# Mutating a nanobody against a cupin barrel protein

The target, Cupin 2 conserved barrel domain-containing protein from Intrasporangiaceae: MAEGISIGGRPAEDAPAPWEAIPSEPGAPAVVDLTAYGEGLLAQARADARGKASAPVLKSERQRALLVALTVGAGLAEHSSPPAASLHVLSGRFRLYAGDVEWICGPGQLVAIPPERHAVDCLEDGVFLLTVTPPARS

The starting nanobody, numbered sequentially rather than by an antibody scheme: QVQLVESGGGLVRTGGSLRLSCAASGSTFGFITAKWYRQAPGLQREWIATIYGSGSTDYASSVEGRFTGSRENEETVYLYLNNLEPEDTAVYYCEVFILGEIDIYWGQGTQVTVSS

Predicted structure:
């Protein structure tokens, strides 16, 4: 169910739910207010038993973007990387790690997600944008 | 609500073949990497195959050459089980990281029984 976050830059009396505004095909772009959307997602994450919430904000043939909110103690479990991915912090602070290597990211910082198995811990409640390529067709 | 379902199991004779399916529903982005495991009665769960987002695959030595993984789309992968042996009898499970849920999911498993 969509949160009541408005899509910035879009003139409408009743703004669609954020995922309804996400283009499913090229040629129908929408401006997404990541700050306002992130604030709503963080409120969701704080109310969630697992301490996390996410929403798709971009879906196109070669790009996917997901806005992710985490609370301290929550995280993304260790998993294999997509073909290409990056993590861009909007608020809070996060620890990305793979084996014995870690990267600490705060607001305004971006890190490329390593190709090996990795995980994310939330160090300070916040929001990041996860951008990935879809899996290759076989 | 996101669900992950394995299917395609059944009873086959030695030398037979089956196609297992692992399908996610209710997820916007599906999954990137899928892993197949199996568990025979009284044994620990055993990793048998990984299907990567790149399209490449890895297999455990016990099944390499006989099992083949493939991806249908962002929400569905298959495991082709060929030249089955009684030792392949197990419940087969799929594990995926569902991107839109930012979490790992397992299905309920699908039973494969190979008779001699």
């Amino acid at each position: 169910m969509a949160e009541g976050i408005s899509i910035g830059g879009r003139p409408a009396e009743d703004a669609p739910a954020p995922w309804e505004a996400i283009p499913s095909e090229p040629g129908a772009p929408a401006v997404v207010d990541l700050t306002a959307y992130g604030e709503g997602l963080l409120a969701q994450a704080r109310a969630d038993a697992r301490g996390k919430a996410s929403a798709p904000v971009l879906k196109s043939e070669r790009q996917r973007a997901l806005l992710v909110a985490l609370t301290v103690g929550a995280g993304l479990a260790e998993h294999s990387s997509p073909p290409a991915a990056s993590l861009h912090v909007l608020s809070g602070r996060f620890r990305l790690y793979a084996g014995d290597v870690e990267w600490i990211c705060g607001p305004g910082q971006l890190v490329a997600i390593p190709p090996e198995r990795h995980a994310v811990d939330c160090l300070e409640d916040g929001v990041f944008l996860l951008t990935v390529t879809p899996p290759a067709r076989s | 609500q996101v669900q992950l379902v394995e299917s395609g199991g059944g009873l086959v004779r030695t030398g037979g073949s089956l196609r297992l399916s692992c399908a996610a529903s209710g997820s916007t982005f599906g999954f990137i990497t899928a892993k197949w495991y199996r568990q025979a009665p009284g044994l620990q769960r055993e990793w048998i195959a990984t299907i990567y987002g790149s399209g490449s695959t890895d297999y455990a030595s016990s099944v390499e050459g006989r099992f083949t993984g493939s991806r249908e789309n962002e929400e569905t992968v298959y495991l082709y089980l060929n030249n089955l042996e009684p030792e392949d009898t197990a419940v087969y499970y799929c594990e995926v990281f569902i991107l839109g849920e930012i979490d790992i999911y397992w299905g309920q498993g699908t039973q494969v029984t190979v008779s001699s």

All structures and binding changes here are computed predictions, not laboratory measurements.

## 1. p.Gly53Arg

In the p.Gly53Arg variant, the binder's predicted hold on the target is far weaker than in the starting design, our first reference. Gly53, in the binder's CDR2, makes a backbone-to-backbone hydrogen bond with target Ala136. With arginine there, the model cannot place the binder reliably. Glycine lets backbones approach closely, so a long, charged side chain probably does not fit.

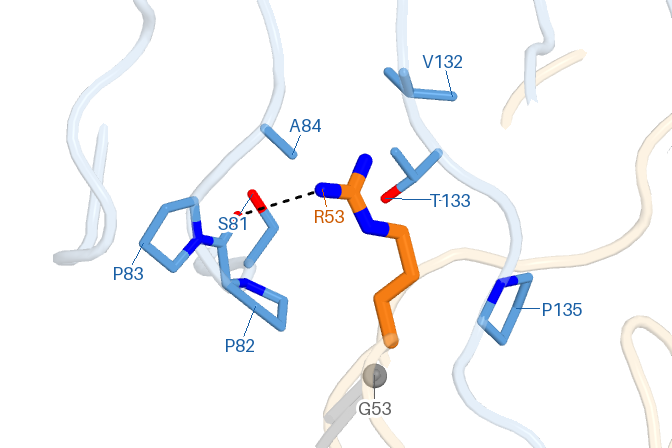
The p.Gly53Arg site with target Ser81 to Ala84, Val132, Thr133 and Pro135, showing the old side chain in gray, the new in orange and target residues in blue. Only one of the repeated predictions is pictured each time, with dashes for its possible hydrogen bonds; the text follows the consensus of the predictions, so the two can differ.

## 2. p.Gly53Glu

The p.Gly53Glu mutant looks like a step backward in predicted binding. Glutamate rests against target Pro82, Pro83 and Pro135, but the Ala136 bond disappears. Binder Ile32 and Arg71 both leave Pro135, and Arg71 loses its hydrogen bond to target Ser138. Binder Leu99 does reach target Val132, yet the larger side chain seems to cost its neighbors more than it adds.

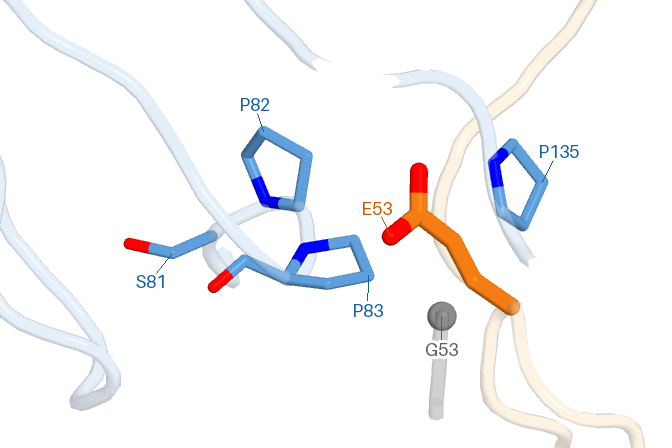
The p.Gly53Glu site with target Ser81, Pro82, Pro83 and Pro135.

## 3. p.Gly53Asp

The change is p.Gly53Asp, and the modeled hold on the target is looser. Aspartate trades the Ala136 bond for contact with target Pro135. Again the binder loses Ile32's packing on Pro135 and Arg71's bond to Ser138. Even this shorter acid appears to crowd the site, and proline rings offer nothing to balance its charge.

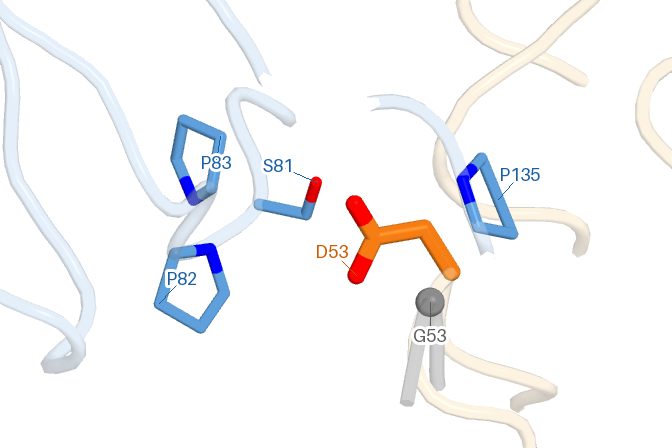
The p.Gly53Asp site with target Ser81, Pro82, Pro83 and Pro135.

## 4. p.Leu99Val

With p.Leu99Val included, the binder is expected to underperform the reference. Leu99, in CDR3, packs against Leu66 on a target strand. Valine only grazes that residue, and the binder shifts position. Both side chains are hydrophobic, but valine is one carbon shorter, which suggests that reach matters here.

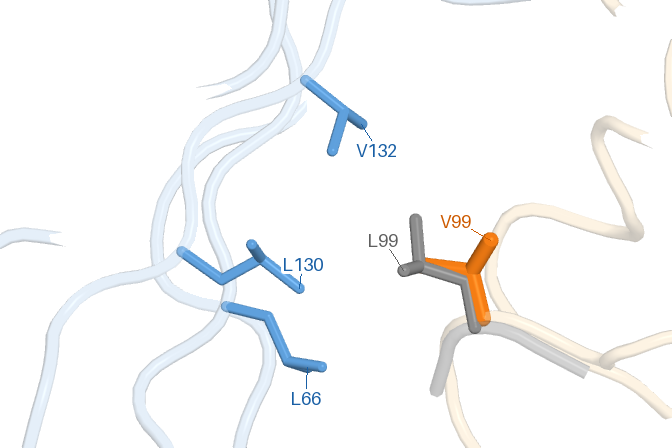
The p.Leu99Val site with target Leu66, Leu130 and Val132.

## 5. p.Thr33Glu/p.Ile102Val

Predicted binding rises with p.Thr33Glu/p.Ile102Val. In CDR1, Thr33 simply rests on target Ser80. Glu33 keeps that contact, hydrogen-bonds to the serine's side chain and backbone, and forms a salt bridge with target Arg117. The binder's own Lys35 lies near that arginine, so an acid may also ease repulsion between the positive charges.

In CDR3, Val102 gives up isoleucine's packing on target Lys52 but keeps the backbone hydrogen bond to it, along with contacts to target Ser54, Val68 and Leu76. Glu33 is the more plausible source of the gain, though neither mutation is tested alone. Both carry forward into the new reference.

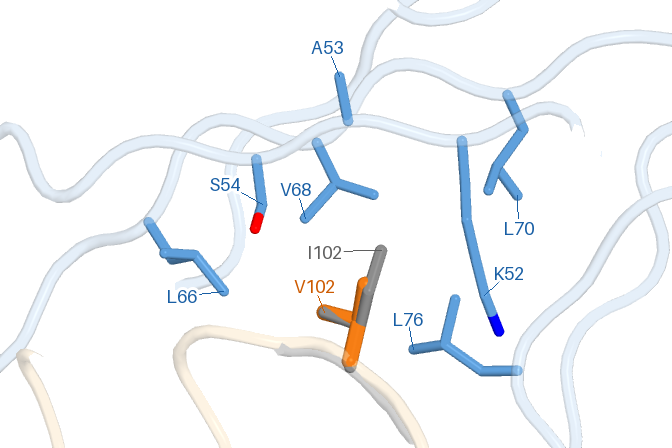
The p.Ile102Val site with target Lys52, Ala53, Ser54, Leu66, Val68, Leu70 and Leu76.

## 6. p.Gly53Phe/p.Leu99Arg

Modeling suggests that with p.Gly53Phe/p.Leu99Arg the binder loses much of its affinity. No dependable complex emerges to replace Gly53's bond to target Ala136 or Leu99's packing on target Leu66. A ring in a tight space and a charge against a hydrophobic surface could each be responsible, and this variant cannot separate them.

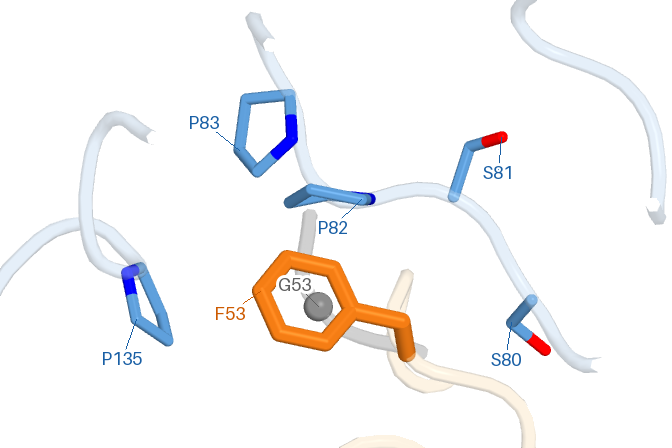
The p.Gly53Phe site with target Ser80 to Pro83 and Pro135.

## 7. p.Ile104Leu

In the p.Ile104Leu variant, the computed hold on the target is much weaker. Ile104, in CDR3, only brushes target Ala77, yet leucine leaves the binder's placement uncertain. So slight a contact does not explain the result. Isoleucine branches closer to the backbone than leucine and might help shape the loop.

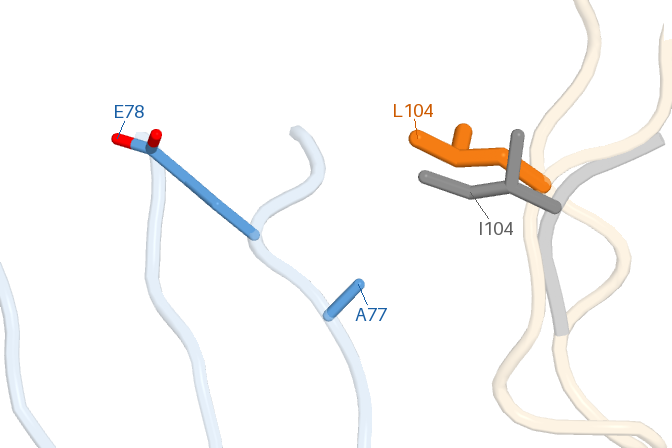
The p.Ile104Leu variant laid onto the reference pose, with target Ala77 and Glu78.

## 8. p.Asp103Ile

Honestly, the p.Asp103Ile mutant looks like a large step backward in predicted affinity. In the reference, CDR3's Asp103 forms salt bridges with target Arg50 and Lys52 and also lies against the lysine. Isoleucine cannot pair with either charge, and the model finds no convincing arrangement. This basic patch probably needs an acidic partner.

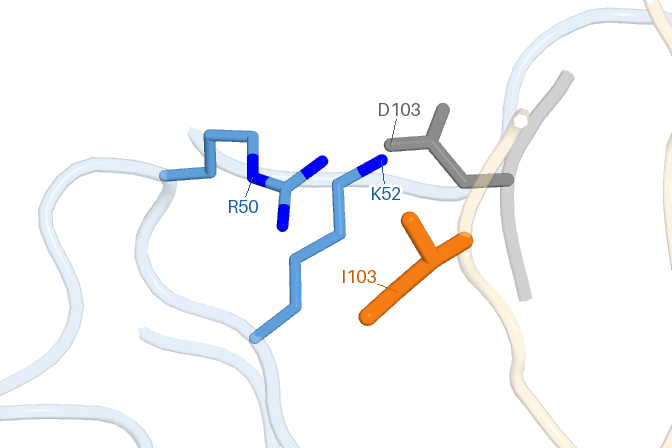
The p.Asp103Ile site with target Arg50 and Lys52.

## 9. p.Ile32Leu/p.Leu99Tyr

The change is p.Ile32Leu/p.Leu99Tyr, and the predicted grip loosens. In CDR1, Leu32 touches target Pro82 and Pro135 just as isoleucine does. Tyr99, however, sits on target Val132 instead of Leu66. The binder also loses Gly53's bond to Ala136 and Arg71's contact with Pro135. The bulky tyrosine may nudge the binder out of place, but the leucine cannot be ruled out.

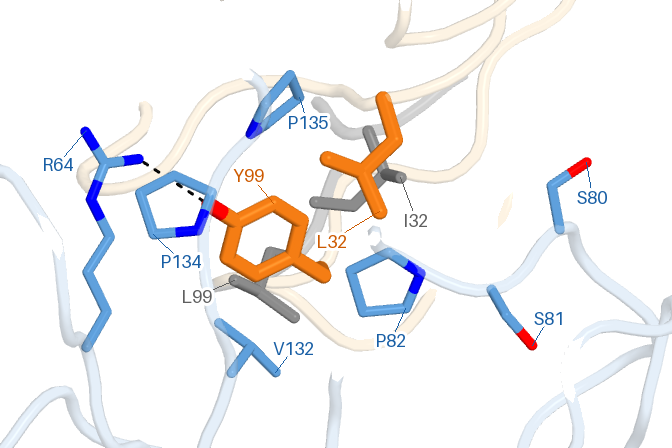
The p.Ile32Leu/p.Leu99Tyr sites with target Arg64, Ser80 to Pro82, Val132, Pro134 and Pro135.

## 10. p.Phe31Ile

With p.Phe31Ile included, the binder is expected to outbind the reference. This CDR1 position makes only glancing contact with target Pro135, before and after. The new contact is elsewhere: binder Tyr52 now leans on target Arg117. Any benefit is therefore likely indirect, perhaps because the smaller side chain lets neighboring loops settle differently. This variant becomes the reference.

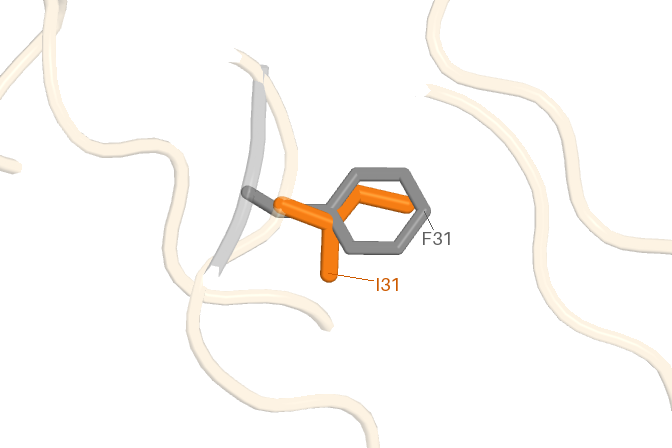
The p.Phe31Ile site, with no target residue close enough to be drawn.

## 11. p.Gly53Val/p.Phe97Tyr

Modeled binding drops sharply with p.Gly53Val/p.Phe97Tyr. In the current reference, Gly53's backbone hydrogen-bonds to target Ser80, and valine exchanges that bond for packing on Pro135. In CDR3, Phe97 lies against target Leu76 and His79, whereas tyrosine keeps only His79.

Binder Ile32 also moves off Pro135 and gains Ser80, while Glu33 stops packing on His79 and Ser80. Crowding at position 53 would fit the earlier variants, although tyrosine's added hydroxyl may contribute.

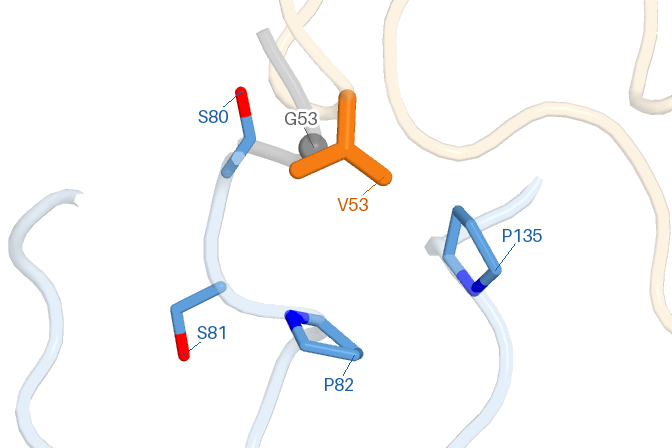
The p.Gly53Val site with target Ser80 to Pro82 and Pro135.

## 12. p.Tyr52Phe

Modeling suggests that p.Tyr52Phe costs the binder a great deal of affinity. Tyr52, in CDR2, packs against target Ser80 and Arg117. With phenylalanine, the binder shifts and the ring meets target Arg50 instead. Only a hydroxyl is removed, and no hydrogen bond is identified for it, so the contacts leave the move unexplained.

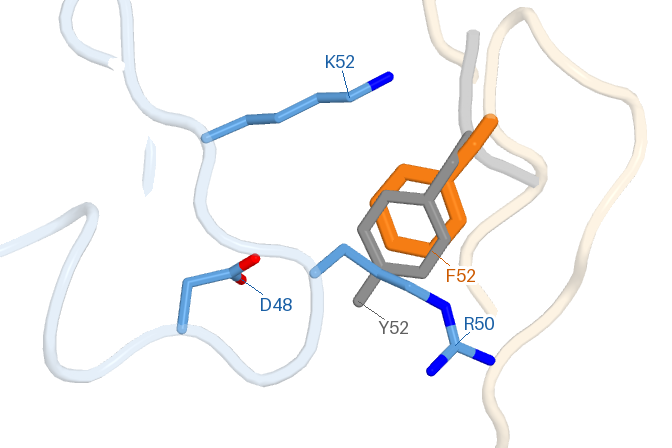
The p.Tyr52Phe site with the previous binder laid onto the new pose, beside target Asp48, Arg50 and Lys52.

## 13. p.Phe29Glu

In the p.Phe29Glu variant, the predicted hold is far weaker. CDR1's Phe29 nestles among target Pro56, Lys59, Arg64 and Leu66. Glutamate keeps the Pro56 contact and forms a salt bridge with Lys59, but the remaining packing goes, and binder Thr28 leaves Pro56. Lysine and arginine have long hydrocarbon stems, and covering these and the leucine with a ring seems worth more than pairing a charge.

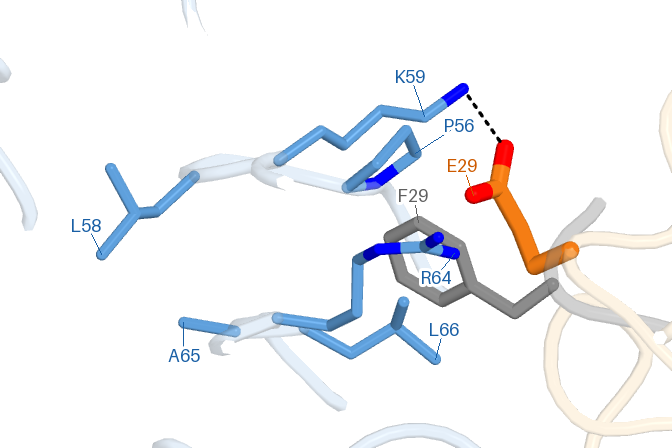
The p.Phe29Glu site with target Pro56, Leu58, Lys59 and Arg64 to Leu66.

## 14. p.Glu101Thr

The p.Glu101Thr mutant looks like a major setback for predicted binding. Glu101, in CDR3, sits at the edge of contact with target Arg50 and Ser54, and threonine yields no trustworthy complex. These faint contacts do not account for the loss. Longer-range attraction to the target's basic patch, or an effect on loop shape, might.

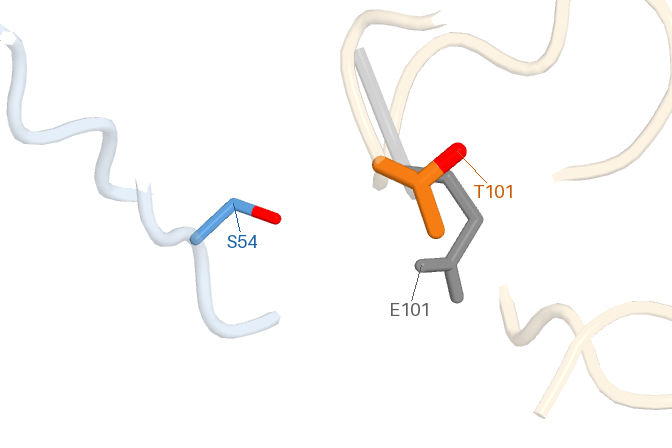
The p.Glu101Thr variant laid onto the reference pose, with target Ser54.

## 15. p.Gly53Ala

The change is p.Gly53Ala, and the computed hold is neither clearly tighter nor looser. Alanine keeps the backbone bond to target Ser80, packs on Ser80, Ser81 and Pro82, and restores the backbone bond to Ala136. Binder Phe29 also picks up target Ala65. A methyl group apparently fits, but added contacts need not mean added affinity. The reference keeps its glycine.

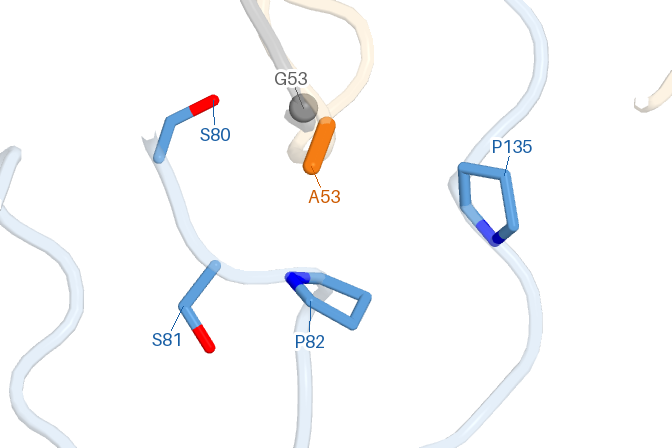
The p.Gly53Ala site with target Ser80 to Pro82 and Pro135.

## 16. p.Phe29Glu/p.Phe97Ser

With p.Phe29Glu/p.Phe97Ser included, the binder is expected to fall far short of the reference. The mutations remove the CDR1 ring from target Pro56, Lys59, Arg64 and Leu66, and the CDR3 ring from target Leu76 and His79. The model cannot settle on a binding mode, plausibly because so much nonpolar packing is gone. Since p.Phe29Glu is very damaging alone, serine's share remains unknown.

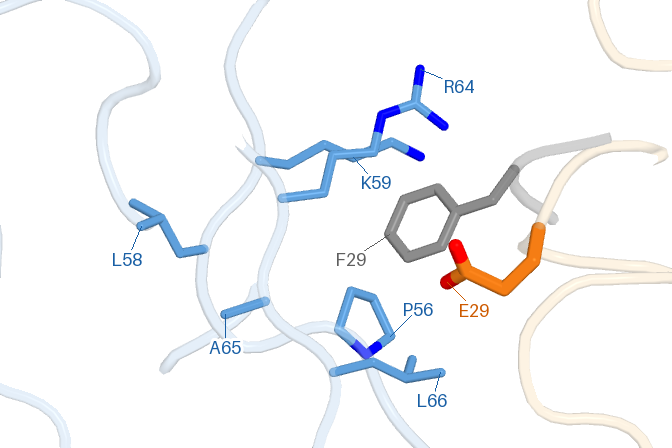
The p.Phe29Glu site in this double mutant, with target Pro56, Leu58, Lys59 and Arg64 to Leu66.

## 17. p.Tyr52Pro

Predicted binding rises with p.Tyr52Pro. Proline gives up tyrosine's packing on target Arg117 and only skims Ser80, but other residues gain. Binder Ser54 makes a backbone-to-backbone hydrogen bond with target Ser81 and packs on Pro83, while framework Arg71 adds a backbone-to-backbone bond with target Ser138.

Proline restricts the backbone and takes up less room, so it may hold CDR2 in a shape that meets the target more closely. That would fit the poor result with phenylalanine, which keeps the bulk and adds no such restraint. This variant becomes the reference.

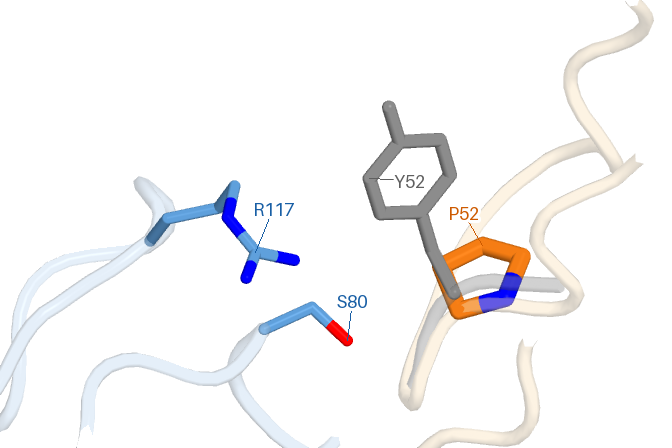
The p.Tyr52Pro site with target Ser80 and Arg117.

## The resulting design

The best design carries p.Phe31Ile/p.Thr33Glu/p.Tyr52Pro/p.Ile102Val. It is predicted to bind far better than the start, and its interface is modeled with confidence.

Its sequence: QVQLVESGGGLVRTGGSLRLSCAASGSTFGIIEAKWYRQAPGLQREWIATIPGSGSTDYASSVEGRFTGSRENEETVYLYLNNLEPEDTAVYYCEVFILGEVDIYWGQGTQVTVSS

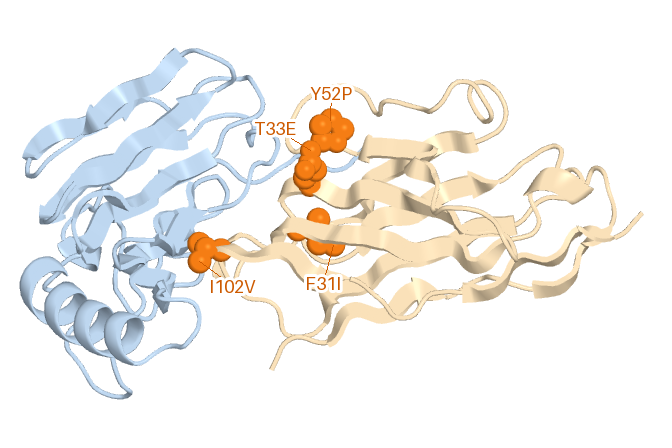
The whole final complex, with the target in pale blue, the binder in pale orange and side chains that differ from the start as orange spheres.

## What this target wants from a binder

The predictions favor hydrophobic side chains against the target's strands. Binder Phe29 covers the patch around Pro56 and Leu66, Leu99 reaches Leu66 and Val132, Val102 meets Val68 and Leu76, and Phe97 lies on Leu76 and His79. An acid at position 29 or a shorter side chain at 99 is disfavored.

They favor acids where a basic target residue is available for pairing: binder Glu33 with Arg117, and Asp103 with Arg50 and Lys52. Framework Glu72 and Glu74 similarly pair with target Arg137 and Arg64, though neither is tested by mutation.

Along the target's proline-rich loops, they favor a close backbone fit, with glycine or alanine at binder position 53 and proline at 52, while Ile32 and Arg71 rest on target Pro135. Larger residues at 53 are best avoided. Finally, the predictions favor Ile31, Glu101 and Ile104 despite their minimal contact with the target, so a peripheral position should not be assumed free to change.